User: The target is an S-protein homolog from Lamiales.

Target sequence: MTYDYTIHVLNKLPQNNKLRLHCASGDDDLGTHTIDVGYDFHWHFCDGWTGRTLFFCHLYWGSKQIAFYVFRSKWAYRCWLDCYWEARSDGIYFSGKNPPGALEKKYDWHT

Starting minibinder: VPASARRRFSRAQIDAALDRLPESEREKVAAGLYAYLLEKDNPEDEIDVSAFANGGRSGSGDQLFSERTVRELLAVLNA

The two are predicted to dock like this:
Amino acid sequence: MTYDYTIHVLNKLPQNNKLRLHCASGDDDLGTHTIDVGYDFHWHFCDGWTGRTLFFCHLYWGSKQIAFYVFRSKWAYRCWLDCYWEARSDGIYFSGKNPPGALEKKYDWHT
Amino acid sequence: VPASARRRFSRAQIDAALDRLPESEREKVAAGLYAYLLEKDNPEDEIDVSAFANGGRSGSGDQLFSERTVRELLAVLNA
Repeated sequence: MTYDYTIHVLNKLPQNNKLRLHCASGDDDLGTHTIDVGYDFHWHFCDGWTGRTLFFCHLYWGSKQIAFYVFRSKWAYRCWLDCYWEARSDGIYFSGKNPPGALEKKYDWHT
Repeated sequence: VPASARRRFSRAQIDAALDRLPESEREKVAAGLYAYLLEKDNPEDEIDVSAFANGGRSGSGDQLFSERTVRELLAVLNA
């Protein structure tokens, strides 16, 4: 059984703070983007019948950065079809629900 | 059989090799390395480059980079 997923990376920083991001997998490179507060950078993919999809993102905000897995087939059960990642001033937050509800902090920024 | 010279390198060796990759691959390989280390939660002194490229020790089939990128990285590290 295969599912279609949408991964969202949202800029939820304080106003006037841009977020730079680069997301990729072994087969896809989504390029580098600079997004404004409130923007929802997202993409759609099918996690094929082999179940071997892995996406990672590198986020930058000023002197802070972090690179982390945003989707992995091994834990796709955490997402109901949408995986939401939010970049906030105090870290990176996640929800796998639609609607997302309350998000949970997963990572701190690195300097 | 000299198996010890092929695939395992320190984090510092991999970081130094990044500067010798094509510019278009440099940031992506660095990001993949940092994501891999964050996921492990208990990093080793040396990294198996093929395991890193596949997203972990048990990540068979999960691929962070193309085969070409992996070959380029290994070529630079073994130069």

All structures and outcomes here come from computational prediction, with no experimental check.

What does L64S do to the binder?

Expert: Predicted affinity stays about the same, so the starting sequence remains the working design. In a binder loop, L64 lies against the target's L54 and F56. Serine keeps the F56 contact and loses L54, while its backbone hydrogen-bonds to the target's G26. The new bond may offset the lost hydrophobic contact.

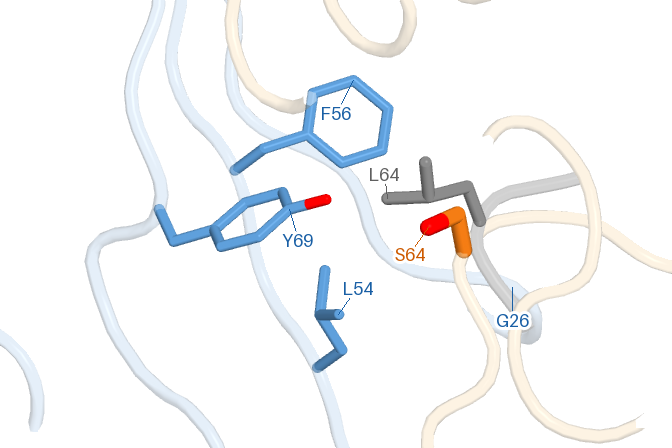
L64S beside target G26, L54, F56 and Y69, with the old side chain gray, the new one orange and target residues blue. Here and below, any dashes link polar atoms that lie close in one sampled model; the description keeps to bonds found in a majority of the models.

User: How does A5E fare?

Expert: It ranks better and joins the working design. Neither alanine nor glutamate at this loop position makes lasting contact with the target, so the effect is probably indirect. Elsewhere, the binder's S60 gains a backbone hydrogen bond to target R52, and binder D62 settles against that same arginine. Binder R57 also approaches target R72, although their charges are alike.

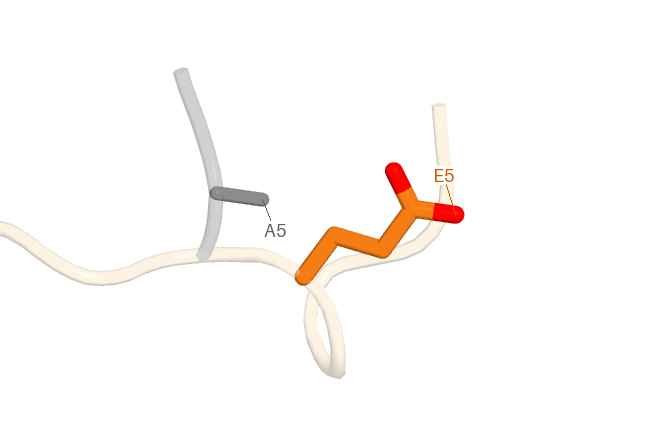
A5E, with the old binder overlaid on the new pose and no target residue close enough to draw.

User: What about S60A?

Expert: Predicted binding is reduced, and S60 stays. The alanine only grazes target R52, losing the backbone hydrogen bond, and binder R57 moves away from target R72. Since the lost bond involves the backbone, serine may help by favoring a loop shape that allows it.

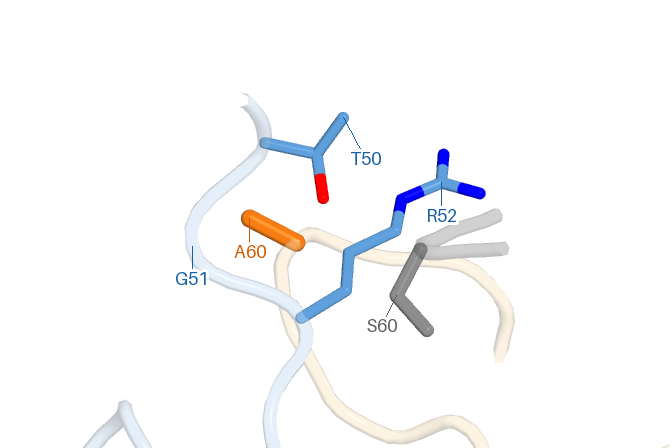
S60A with target T50, G51 and R52.

User: And F65L?

Expert: Predicted affinity increases sharply, and the working design now carries A5E and F65L. The binder's F65 rests on target F56, whereas leucine just brushes target G26. Meanwhile, binder G55 gains a backbone hydrogen bond to target Y69. Giving up the aromatic ring may let the loop sit more favorably.

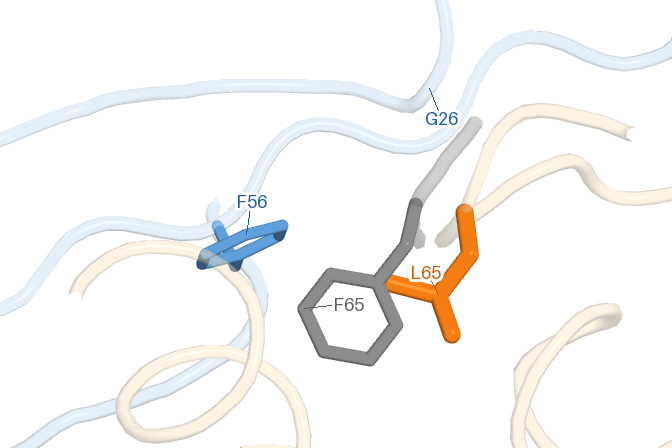
F65L with target G26 and F56.

User: What happens with L38K?

Expert: It ranks far worse and is dropped. L38, on the binder's second helix, nestles against the target's I66, F68 and Y107. With lysine, the binder has no reliably predicted placement, so its new contacts are unknown. Those largely nonpolar neighbors suit leucine and would probably do little to compensate a charge removed from water.

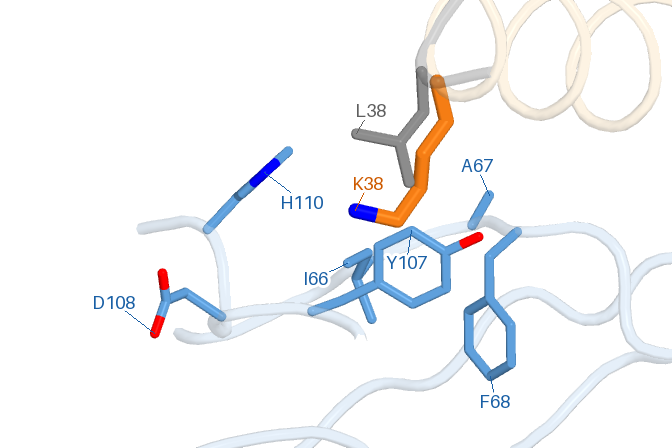
L38K overlaid on the earlier pose, with target residues including I66, F68 and Y107.

User: How about L65K?

Expert: Predicted binding is greatly reduced, so L65 remains. Leucine makes only a glancing contact with target G26, yet lysine leaves the complex uncertain. That contact explains little. One possibility is that the loop needs a nonpolar residue here to hold its shape.

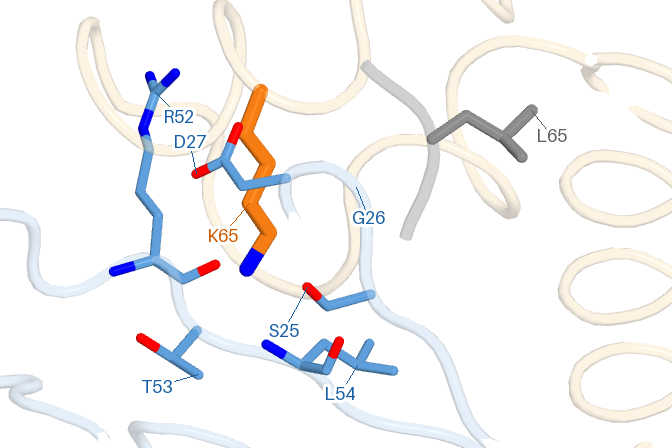
L65K overlaid on the earlier pose, with target residues including G26, R52 and L54.

User: What does A35I do?

Expert: Predicted affinity decreases steeply, and the mutation is discarded. A35 on the second helix fits against the target's A67, F68 and Y69, along a strand. Isoleucine yields no dependable docking arrangement. Its branched side chain is probably too large for a spot where the helix lies so close to the target.

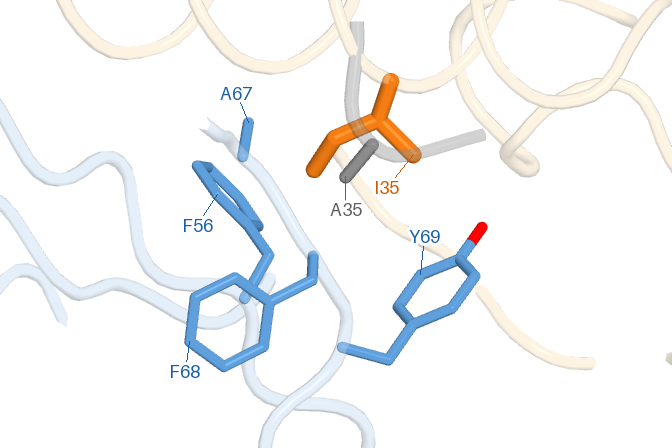
A35I with target F56, A67, F68 and Y69.

User: And K28E?

Expert: This variant ranks much worse, and K28 is kept. The lysine, also on the second helix, lies across target A24 and F56, while the glutamate variant has no trustworthy placement. Glutamate offers a shorter nonpolar stretch and reverses the charge. It may be repelled by target D29, which forms a salt bridge with K28 in the starting design.

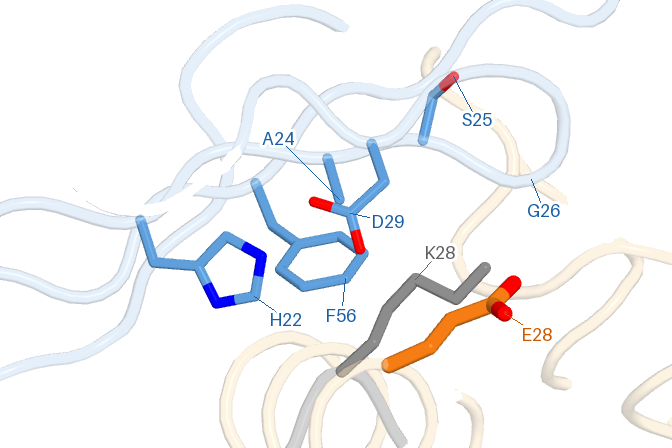
K28E overlaid on the earlier pose, with target residues including A24, F56 and D29.

User: What about A31Y together with E39L?

Expert: Predicted binding falls sharply, and neither is adopted. On the second helix, A31 sits against target F56 and H58, and E39 against target Y69. With both replaced, the binder's position becomes unclear. Tyrosine could crowd the space that alanine fills, but the pair does not reveal which mutation is responsible.

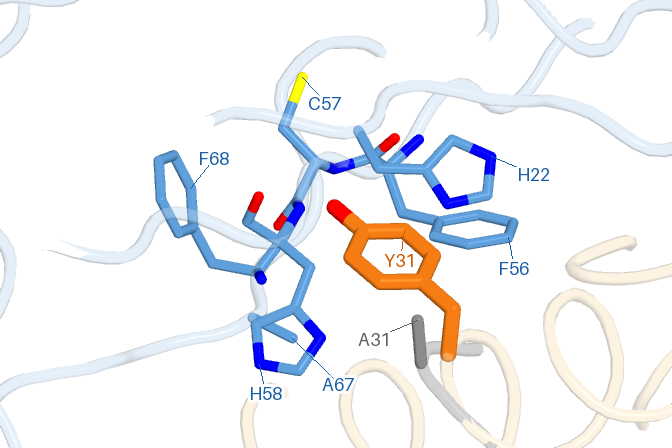
A31Y overlaid on the earlier pose, with target residues including H22, F56 and H58.

User: How does A31K fare?

Expert: It ranks far worse, leaving the working design unchanged. Alanine's snug contact with target F56 and H58 gives way to an unresolved complex. Because this mutation stands alone, it shows that position 31 is sensitive, plausibly because a long, charged side chain cannot fit against those rings.

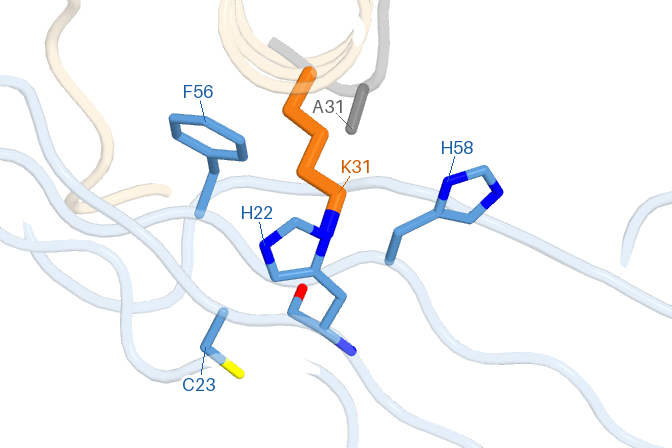
A31K overlaid on the earlier pose, with target residues including H22, F56 and H58.

User: What happens with K28W and Y36F?

Expert: Predicted affinity decreases greatly, and both are set aside. K28 contacts target A24 and F56, while its helix neighbor Y36 only skims target Y69. The variant has no convincing bound arrangement. Tryptophan adds bulk and removes a charge, and phenylalanine removes a hydroxyl, so either could contribute.

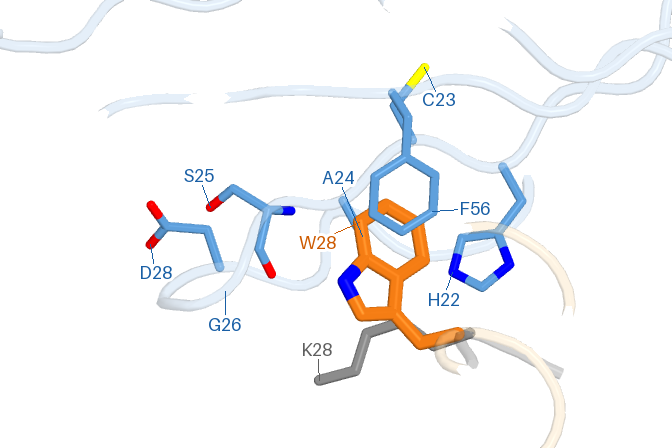
K28W overlaid on the earlier pose, with target residues including A24, S25 and F56.

User: And L65P?

Expert: The ranking is much worse, so leucine stays. Its light touch on target G26 is little to lose, but with proline the binder cannot be placed reliably. Proline restricts the backbone and lacks an amide hydrogen, so it may distort the loop.

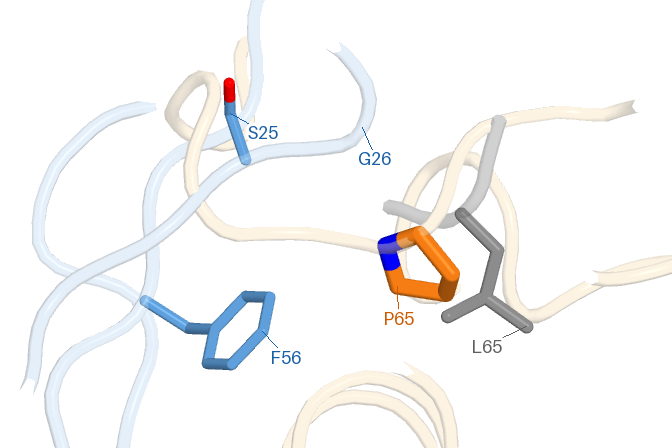
L65P overlaid on the earlier pose, with target S25, G26 and F56.

User: What does D62R do?

Expert: Predicted binding is strongly reduced, and the mutation is not kept. In the working design, loop residue D62 contacts target L54 and forms a salt bridge with target R72. Arginine leaves the docking uncertain. A long, positive side chain is probably unwelcome near the target's R52 and R72.

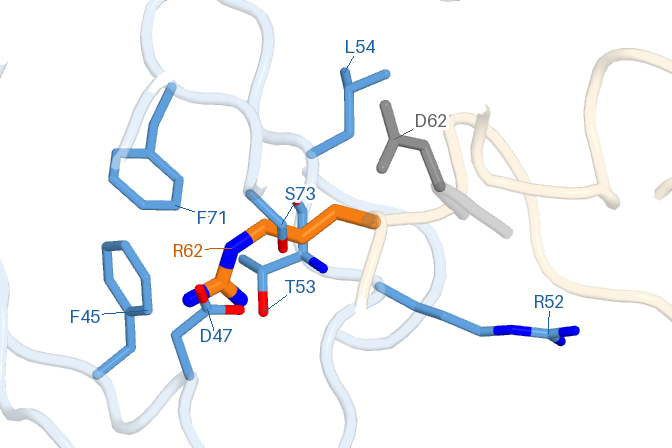
D62R overlaid on the earlier pose, with target residues including R52, L54 and S73.

User: How about A31S with E44D?

Expert: Predicted affinity increases, and both enter the working design. S31 preserves alanine's contacts with target F56 and H58 and adds a hydrogen bond to H58. Binder K28 also gains a hydrogen bond to the backbone of target S25. Loop position 44 has no persistent target contact with either residue. A small hydroxyl-bearing side chain beside a histidine is a plausible explanation, though the two mutations cannot be separated.

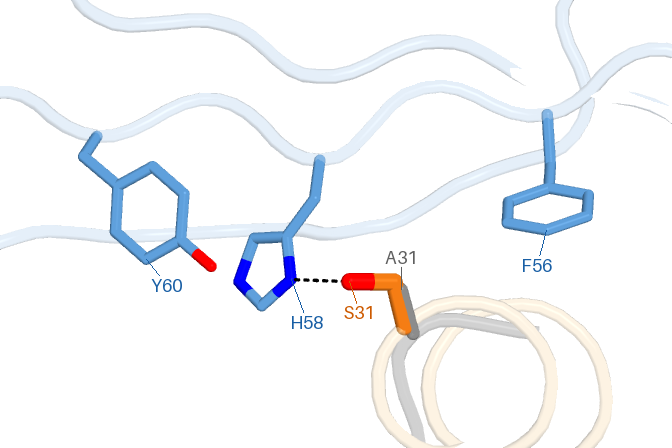
A31S with target F56, H58 and Y60.

User: And S66E?

Expert: It ranks far worse, so S66 is retained. This loop serine makes only marginal contact with target G26, and glutamate leaves no well-defined complex. The contacts do not settle why, but the target's adjoining D27, D28 and D29 could repel an added negative charge.

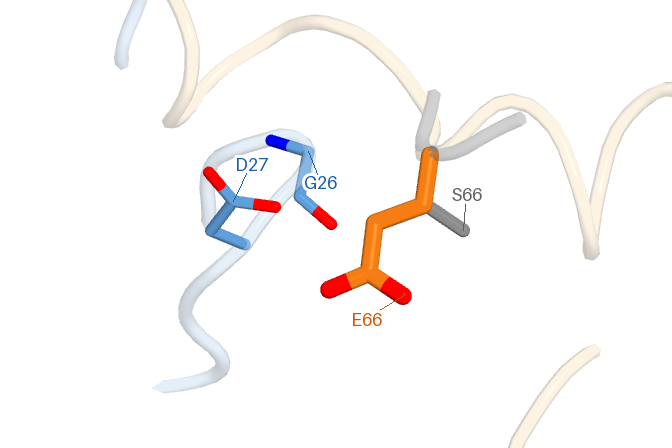
S66E overlaid on the earlier pose, with target G26 and D27.

User: What about K28Q with A35G?

Expert: Predicted binding drops heavily, and neither carries forward. K28 touches target A24 and hydrogen-bonds to the S25 backbone, while A35 contacts target F56, A67, F68 and Y69. The variant's placement is unreliable. Glutamine removes the charge, and glycine removes a well-fitted methyl group and can loosen a helix. Either or both may matter.

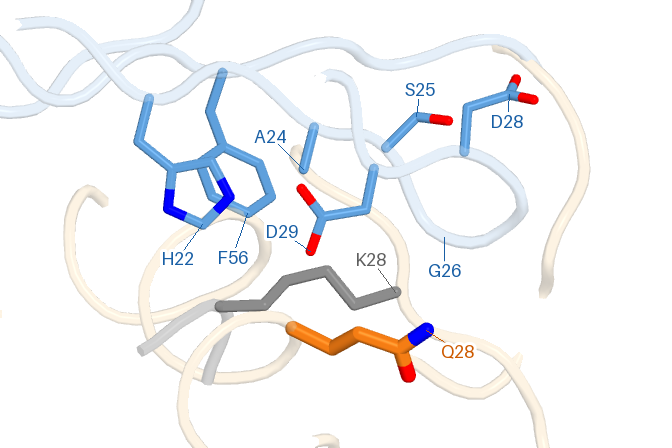
K28Q overlaid on the earlier pose, with target residues including A24, S25 and D29.

User: How does D62N fare?

Expert: It ranks better and becomes part of the working design. Aspartate contacts target L54 and makes a salt bridge with R72, whereas asparagine merely grazes target G26. Binder R57 leaves the like-charged target K74 and hydrogen-bonds to the backbone of target S73. Binder Q63 trades a backbone hydrogen bond with target R52 for packing against it.

This rearrangement may outweigh the lost salt bridge. It also suggests that D62R suffers from arginine's size or charge, since the bridge itself is dispensable.

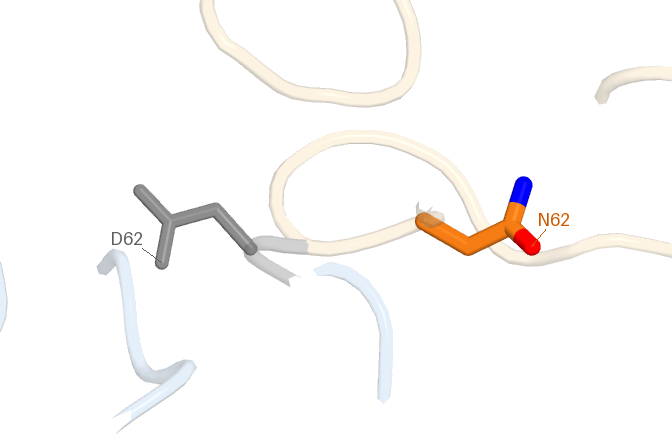
D62N, with the old binder overlaid on the new pose and no target residue close enough to draw.

User: What happens with N54V?

Expert: Predicted affinity decreases, and N54 stays. On the binder's third helix, asparagine lightly touches target R72, while valine lightly touches R52. Binder G55 loses its backbone hydrogen bond to target Y69, and K28 loses its contacts with target A24 and S25.

There are gains too: binder E27 and E39 hydrogen-bond to target Y60 and Y107, respectively, and K28 forms a salt bridge with target D29. Valine seems to shift the interface, with the new polar contacts failing to repay the losses.

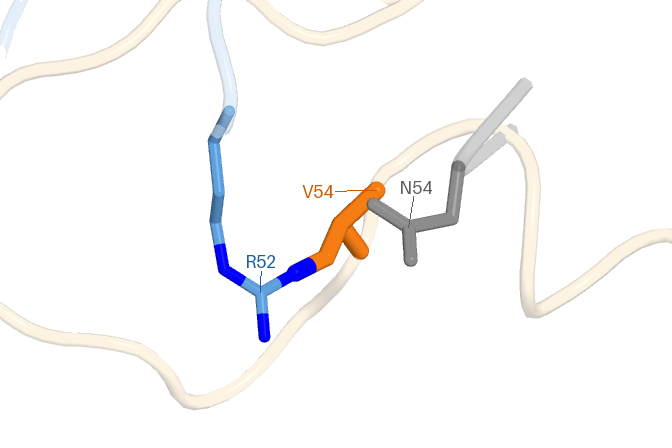
N54V with target R52.

User: And Y36S?

Expert: Predicted binding is much reduced, so Y36 is kept. The tyrosine scarcely meets target Y69, yet serine leaves the binder without a credible placement. Target contacts do not account for this, and the ring may instead support the binder's own fold.

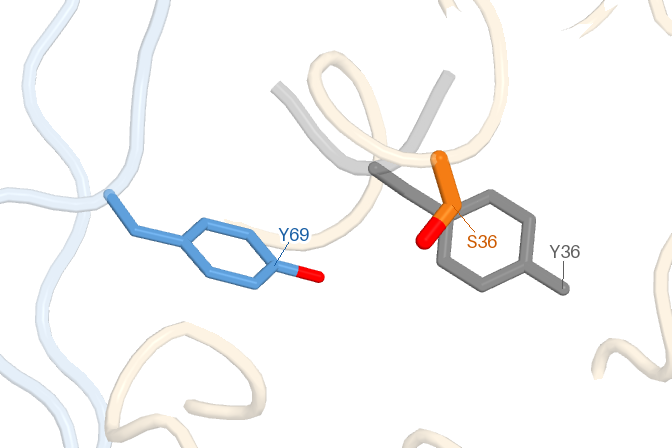
Y36S overlaid on the earlier pose, with target Y69.

User: Which design is best overall?

Expert: The working design with A5E, A31S, E44D, D62N and F65L ranks far better than the start, and its interface is predicted with confidence.

Final sequence: VPASERRRFSRAQIDAALDRLPESEREKVASGLYAYLLEKDNPDDEIDVSAFANGGRSGSGNQLLSERTVRELLAVLNA

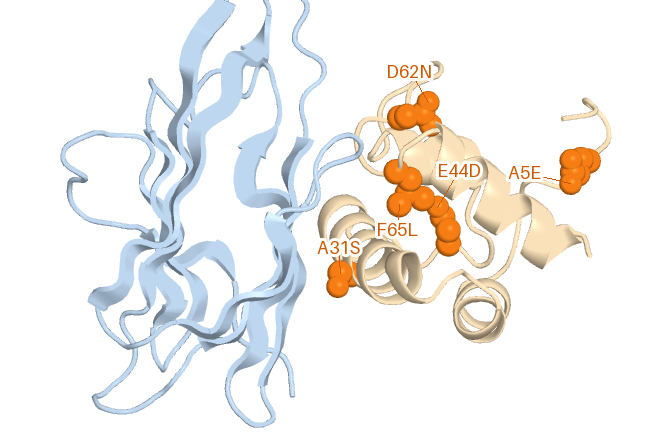
The final complex, with the target pale blue, the binder pale orange and side chains that differ from the start as orange spheres.

User: What does this target want from a binder?

Expert: The predictions favor a helix lying closely against the target's strands around F56, H58 and I66 to Y69. On that helix, they favor lysine at 28 near target A24 and S25, a small residue at 31, with serine able to hydrogen-bond to target H58, alanine at 35 and hydrophobic leucine at 38. Binder Y34 also contacts target H58, A67 and H110, and E39 rests on target Y69, though neither is varied alone. Y36 is worth preserving despite its minimal contact.

A binder loop supplies the rest, largely through backbone hydrogen bonds: G55 to target Y69 and R72, S60 to R52, and Q63 to G26. Binder R57 reaches the backbone of target S73, and L64 lies on F56 and Y69, although serine at 64 is tolerated in the starting design. In and around this loop, the predictions favor asparagine at 54 and 62, serine at 60 and 66, and leucine at 65.

They argue against large side chains at 31 and 35, lysine at 38, glutamate at 28 or 66 near the target's acidic loop, arginine at 62, and lysine or proline at 65.